A binder at this site has to cover the leucine and valine side chains of a helix while also accommodating the serines and acidic residues among them. The target is a DUF1659 domain-containing protein from Bacillota, and the binder is a nanobody. Every structure and every effect on binding described here is computed rather than measured.

Target sequence: MPVTTDFLSNKLQVRSNYGVVDGKEVIKSKTYSHLKETATDDDIYAVAESLASLQVPTMEEVIKIESTLLIPGV

Starting nanobody: QVQLVESGGGLVQAGGSLRLSCAASGFTSGIKMVAWFRRAPGKEREFVAAILLRNDIAFYTDSVKGRFTISRDHAKNTVSLQMNSLRPEDTAVYYCATADLLTKENYWGQGTRVTVSA

Predicted complex (target, then binder):
């Protein structure tokens, strides 16, 4: 019997550059948990880009973290 | 032209509820979502919740997940934030905001004050 899957979570992580402070780049990560399974990669990126635009930092990376439970078949 | 007007702020006791509304008009094709931000006294503006215009999928900051619900009324072009189980730390001016990803312009409402008393 094939393995079935169960969605556990999607997380959005946005890594942003806050400019140079004391001669060093300030890179910070923000994670947004509990994304709906139905959110597409395009949806997630649009949110990340929109949120980055509304805040000061320059967006460097957008990371989706997806977790899936593997369930043995019967 | 893009306009965002918030309403529904007020004074409420801890554990109470408020519903904020954002009347939105003039949206362009570059606008993909509407967000609520808040600014508590002496603090930076922080993200609270967002809703995608394409499919109404919602995103929340961890501190409000399970207590706040963002939703849209498509007929009235409003975005609402239902705030339940309010805490004193939710006290802030709440702003409705969006970004046009094609023109790179940001739009902010004037804000509505929410005060949660102990």
């Amino acid at each position: 019997m094939p393995v079935t899957t169960d969605f556990l979570s999607n997380k959005l992580q946005v890594r942003s550059n806050y400019g140079v402070v004391d001669g060093k780049e300030v890179i910070k990560s923000k994670t947004y948990s509990h994304l709906k399974e139905t959110a597409t990669d395009d949806d997630i990126y649009a949110v990340a880009e929109s949120l980055a635009s509304l805040q000061v930092p320059t967006m460097e990376e957008v990371i989706k973290i997806e977790s899936t439970l593997l369930i043995p078949g019967v | 032209q893009v306009q965002l007007v918030e309403s529904g702020g007020g004074l409420v006791q801890a554990g109470g509820s408020l519903r904020l509304s954002c009347a939105a008009s003039g949206f362009t094709s570059g606008i993909k979502m509407v967000a609520w931000f808040r600014r508590a006294p002496g603090k930076e503006r922080e993200f609270v919740a967002a809703i995608l215009l394409r499919n109404d999928i919602a995103f929340y900051t961890d501190s409000v997940k399970g207590r706040f619900t963002i939703s849209r009324d498509h007929a009235k072009n409003t975005v609402s934030l239902q705030m339940n189980s309010l805490r004193p730390e939710d006290t802030a001016v709440y702003y409705c905001a969006t970004a046009d990803l094609l023109t790179k312009e940001n739009y902010w409402g004037q804000g509505t004050r929410v005060t949660v008393s102990a």

Numbering is sequential along each chain, not by an antibody scheme. Replaced residues are always the binder's, and their contact partners the target's. Each step is compared with the reference, the best design so far.

Step 1 changes Lys32 to Ile, Ala35 to Trp and Ala99 to Ser. Lys32 rests against target Ala46, Ala35 grazes Leu51, and Ala99 meets Ser50 and Leu54. Predicted affinity is lower. No reliable complex emerges, though tryptophan may be too large for a space that held alanine.

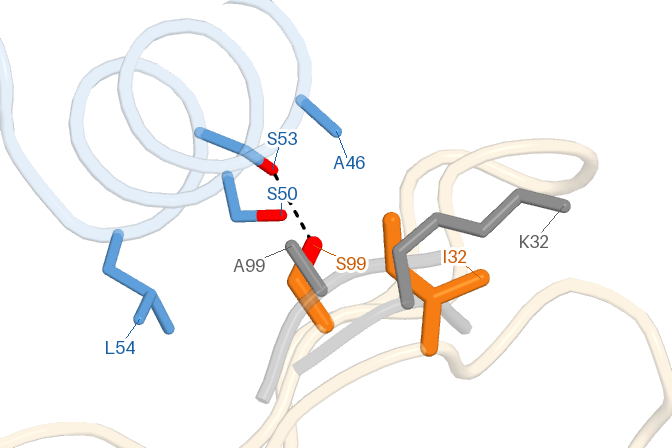
Ala99 to Ser and Lys32 to Ile, with old side chains gray, new ones orange, and target Ala46, Ser50, Ser53 and Leu54 blue. Here and below, any dashes link polar atoms that lie close in one sampled model; a bond that most other predictions lack is treated as absent in the text.

Step 2, in CDR2, takes Leu52 to Ile and Asn55 to Val. The leucine contacts target Asp43 and Val47, and the asparagine hydrogen-bonds to Asp43. The variant ranks about the same and is not kept. Ile52 retains both partners while Val55 loses the hydrogen bond, which may be dispensable or offset by packing shifts elsewhere.

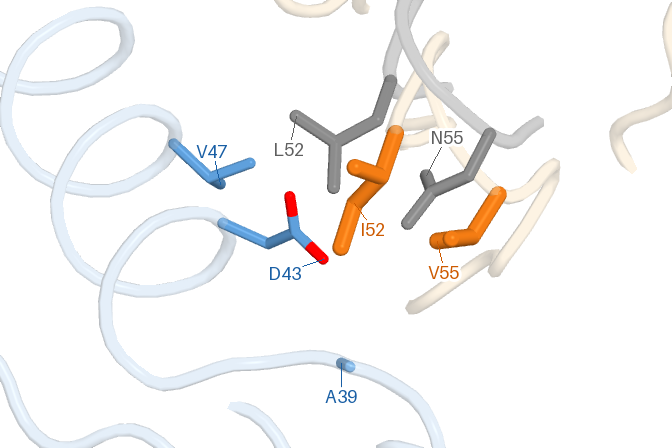
Leu52 to Ile and Asn55 to Val, near target Ala39, Asp43 and Val47.

Step 3 revisits those two Asp43 contacts with Leu52 to Phe and Asn55 to Asp, adding Met33 to Phe where CDR1 lies against target Ser50 and Leu51. This design is predicted to bind more weakly. Its placement is uncertain, but crowding by the rings and repulsion between aspartates are both plausible.

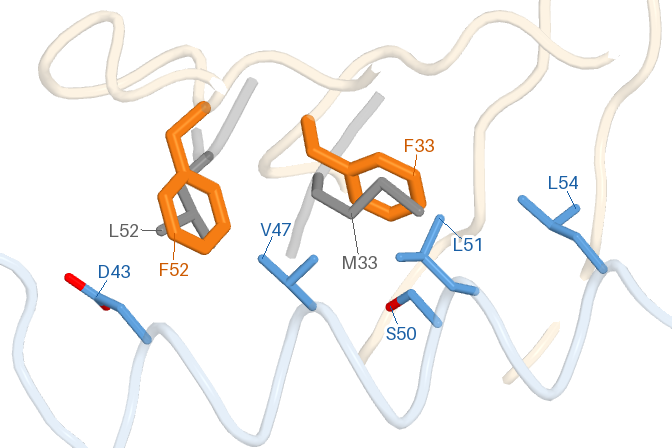
Met33 to Phe and Leu52 to Phe, near target Asp43, Val47, Ser50 and Leu51.

Step 4 combines Asn55 to Lys, Ala97 to Tyr and Asn106 to Gln. The asparagines hydrogen-bond to target Asp43 and Ser53, respectively, and Ala97 touches Leu54. The result ranks lower. Without a dependable model, a poor fit for the bulky tyrosine is only a guess.

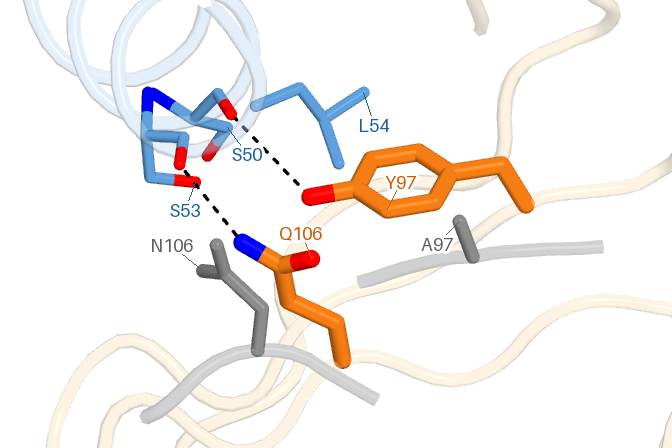
Asn106 to Gln and Ala97 to Tyr, near target Ser53 and Leu54.

Step 5 changes Ile57 to Met and Phe59 to Ile. Ile57 contacts target Lys36 and Ala39, and Phe59 covers Leu35 and Val47. Predicted affinity is higher, and this design becomes the reference. Met57 touches Ala39 and Asp43, while Ile59 keeps both of the ring's partners and adds Tyr32. Binder Met33 also gains Val47, although some packing elsewhere is lost. The aliphatic pair may follow this surface more closely, but neither replacement can be credited alone.

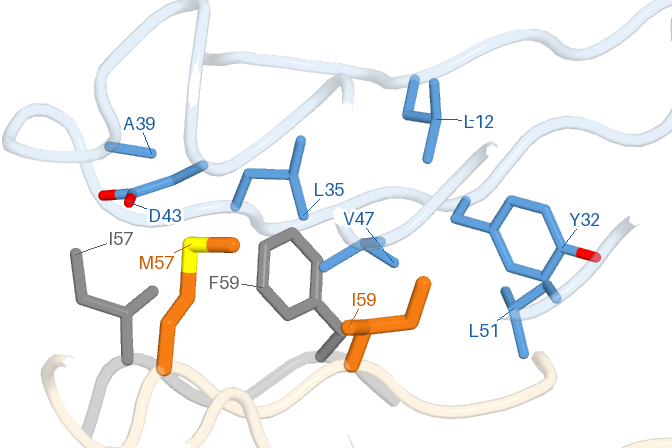
Ile57 to Met and Phe59 to Ile, near target Tyr32, Leu35, Ala39, Asp43 and Val47.

Step 6, in CDR3, takes Leu101 to Lys and Asn106 to Lys. Leu101 lies against target Glu49, and Asn106 hydrogen-bonds to both the backbone and side chain of Ser53. The variant ranks lower. Lys101 forms a salt bridge with Glu49, but Lys106 keeps only the backbone bond, and binder Met33 leaves Val47. Pairing charges costs hydration, so the bridge may not repay these losses.

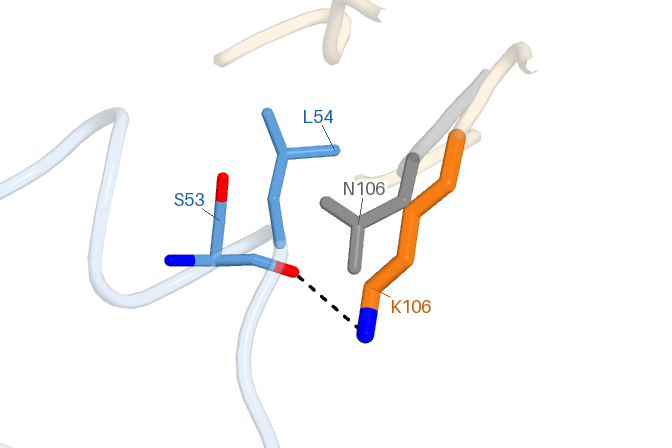
Asn106 to Lys, beside target Ser53 and Leu54.

Step 7 changes Arg54 to Lys at a salt bridge with target Asp43. It also reverts Met57 to Ile, by Ala39 and Asp43, and Ile59 to Phe, by Tyr32, Leu35 and Val47. Weaker binding is predicted. The bridge survives, but position 57 loses Asp43 and position 59 loses Tyr32, so undoing step 5 may be explanation enough.

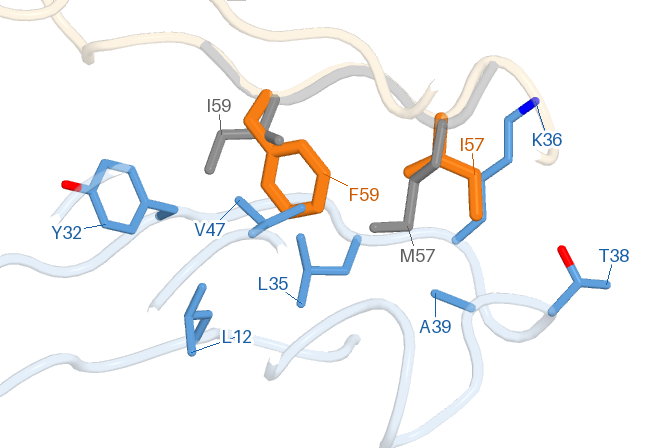
Ile59 to Phe and Met57 to Ile, near target Tyr32, Leu35, Lys36, Ala39 and Val47.

In step 8, Ala99 to Ile and Leu101 to Ile alter residues touching target Leu54 and Glu49, respectively. Predicted affinity falls. The binding geometry is unresolved; branching close to the backbone may fit poorly in this part of CDR3.

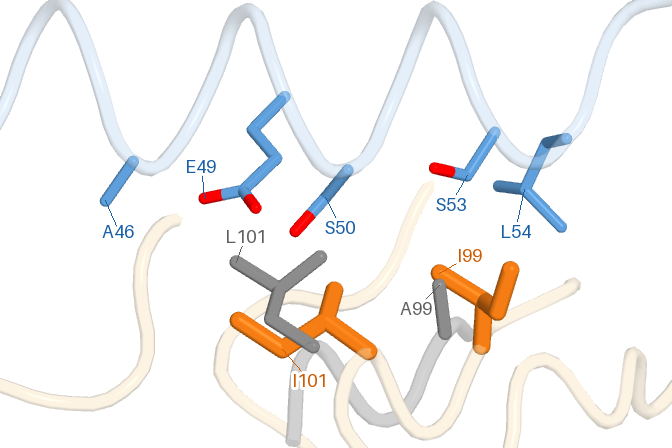
Ala99 to Ile and Leu101 to Ile, near target Glu49, Ser50 and Leu54.

Step 9 brings together Arg54 to Leu, Ile59 to Val and Asn106 to Asp. The old residues supply the bridge to target Asp43, the packing around Tyr32 and the bonds to Ser53. The design ranks lower. No trustworthy pose is available, though removing a positive charge and adding a negative one probably suits this acidic helix poorly.

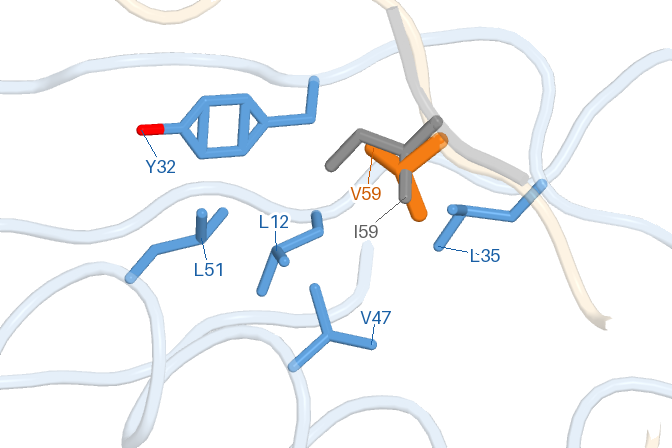
Ile59 to Val, near target Tyr32, Leu35 and Val47.

Step 10 takes Met57 to Val, Leu101 to Lys and Asn106 to Ser, at contacts with target Ala39 and Asp43, with Glu49, and with Ser53 and Leu54. It is predicted to bind more weakly. The model is too uncertain for contacts to explain why.

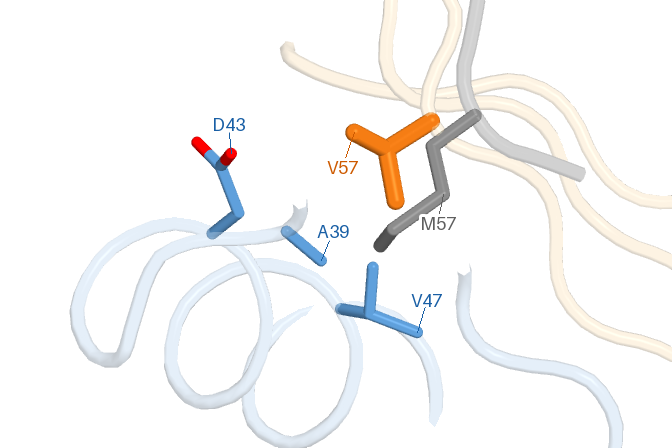
Met57 to Val, near target Ala39, Asp43 and Val47.

Step 11 pairs Met57 to Val, again at target Ala39 and Asp43, with Ile59 to Phe, at Tyr32, Leu35 and Val47. The pair ranks below the reference. Val57 reaches only Ala39 and Phe59 gives up Tyr32, suggesting, as in step 7, a less complete fit to this patch.

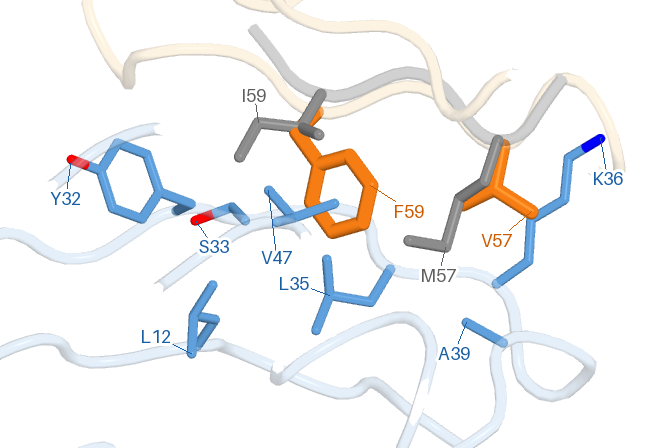
Ile59 to Phe and Met57 to Val, near target Tyr32, Leu35, Ala39 and Val47.

Step 12 changes Ile59 to Ala in that same patch, and Thr98 to Val at a glancing contact with target Leu54. Predicted affinity is lower. Val98 remains peripheral, while Ala59 only skims Tyr32, Ser33 and Leu35, making lost hydrophobic packing the likelier cause.

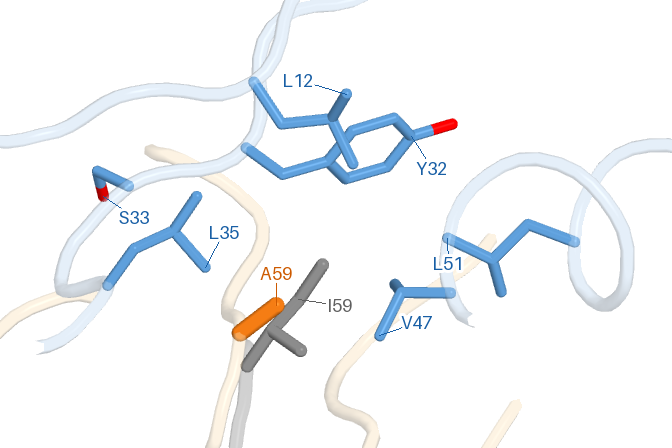
Ile59 to Ala, near target Tyr32, Ser33, Leu35 and Val47.

Step 13 repeats Leu101 to Lys and Asn106 to Lys, opposite target Glu49 and Ser53, and adds Ala99 to Pro against Leu54. The ranking is essentially unchanged, and the reference stays. The lysines bond as in step 6, Pro99 contacts both Ser50 and Leu54, and binder Met57 gains Val47. Since only proline separates the two variants, it appears to offset the lysines' cost, perhaps by adding packing or stiffening the loop.

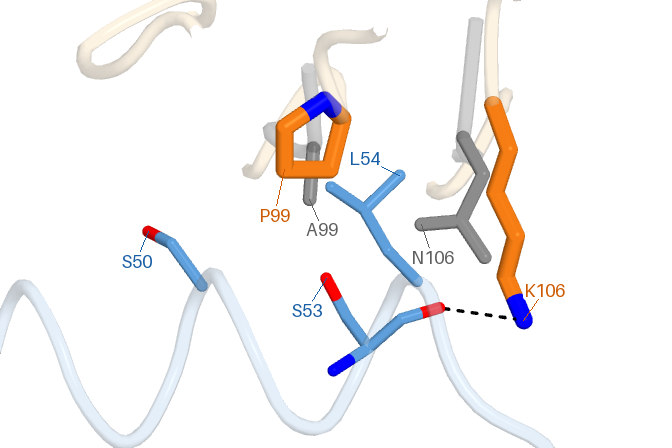
Ala99 to Pro and Asn106 to Lys, near target Ser50, Ser53 and Leu54.

Step 14 comprises Met57 to Lys, Ala99 to Trp and Lys104 to Tyr. Met57 contacts target Ala39 and Asp43, Ala99 meets Leu54, and Lys104 just brushes Glu49. The variant ranks far lower. It has no well-defined pose, but tryptophan may need much more room against the helix than alanine or proline.

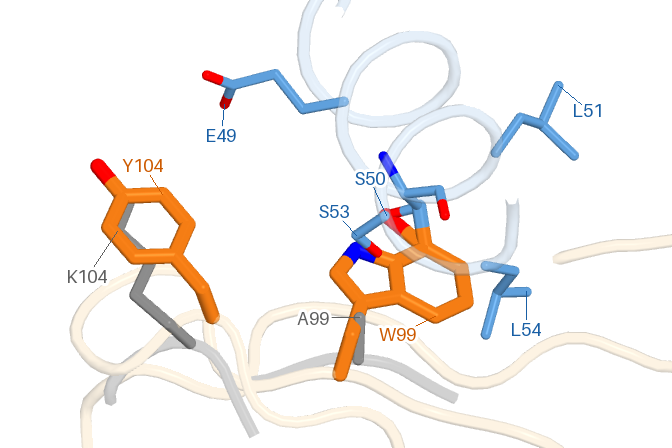
Ala99 to Trp and Lys104 to Tyr, near target Glu49, Ser50 and Leu54.

Step 15 takes Met33 to Phe and Leu101 to Tyr. The methionine sits among target Val47, Ser50 and Leu51, and the leucine against Glu49. Much weaker binding is predicted. New contacts cannot be assigned, though rigid rings may hold the loops away from the helix.

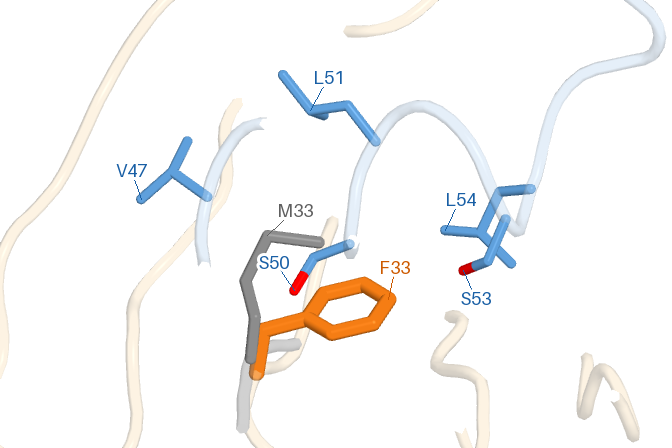
Met33 to Phe, near target Val47, Ser50 and Leu51.

Step 16 combines Met33 to Tyr, on that same helical patch, with Arg54 to Gly at the bridge to target Asp43 and Ala99 to Ile against target Leu54. Predicted affinity is far lower. No credible arrangement is found; glycine cannot keep the salt bridge, and added bulk at the helix may compound the loss.

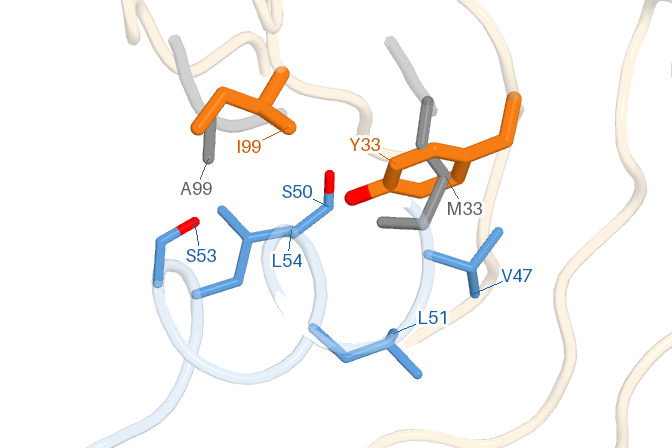
Met33 to Tyr and Ala99 to Ile, near target Val47, Ser50, Leu51 and Leu54.

Step 17 changes Met33 to Leu, Asn55 to Ile and Asn106 to Thr. Met33 contacts target Val47, Ser50 and Leu51, and the asparagines hydrogen-bond to Asp43 and Ser53. This design is predicted to bind far more tightly and becomes the reference. Leu33 keeps Val47 and Ser50, Ile55 meets Ala39 and makes a backbone hydrogen bond to Lys36, and Thr106 rests against Ser53 and Leu54. Binder Met57 shifts from Asp43 to Leu35 and Lys36. Packing may serve better here than amides that must shed water to bond, although the three contributions cannot be separated.

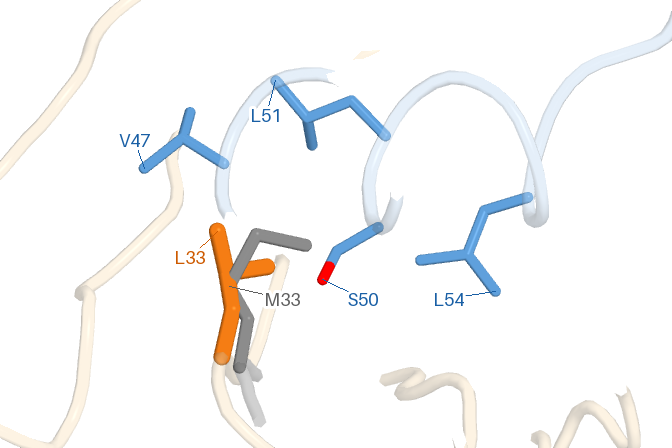
Met33 to Leu, near target Val47, Ser50, Leu51 and Leu54.

The best design overall carries the replacements of steps 5 and 17: Leu33, Ile55, Met57, Ile59 and Thr106. It ranks far higher than the start, and its interface is predicted with moderate confidence.

Final nanobody: QVQLVESGGGLVQAGGSLRLSCAASGFTSGIKLVAWFRRAPGKEREFVAAILLRIDMAIYTDSVKGRFTISRDHAKNTVSLQMNSLRPEDTAVYYCATADLLTKETYWGQGTRVTVSA

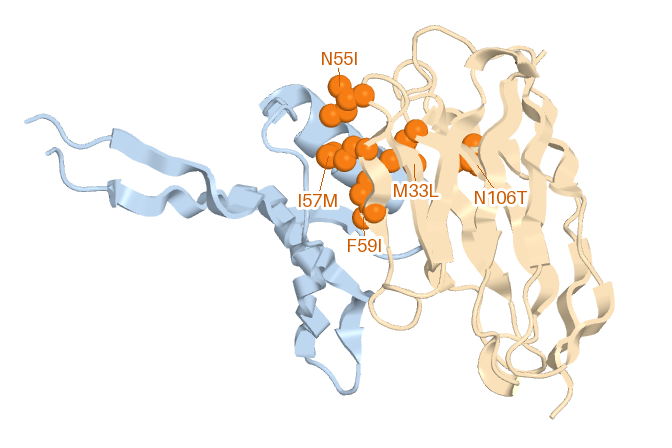
The final complex, with the target pale blue, the binder pale orange and side chains that differ from the start as orange spheres.

The predictions favor aliphatic side chains at binder positions 55, 57 and 59, where Ile, Met and Ile together cover target Tyr32, Leu35, Lys36, Ala39 and Val47. Along the helix, they favor binder Leu33 and Leu52 against Val47, and compact Ala97, Ala99 and Thr106 around target Leu54, joined by the untested framework aromatics Phe37 and Trp108. Binder Arg54 and Lys104 supply positive partners for target Asp43 and Glu49, although an added salt bridge does not guarantee a higher rank, and the original asparagine hydrogen bonds appear replaceable. With the caution that replacements always come in groups, the predictions disfavor aromatic rings at binder position 33, bulky residues at 35, 97 and 99, shortened side chains at 57 and 59, and loss of the positive charge at 54.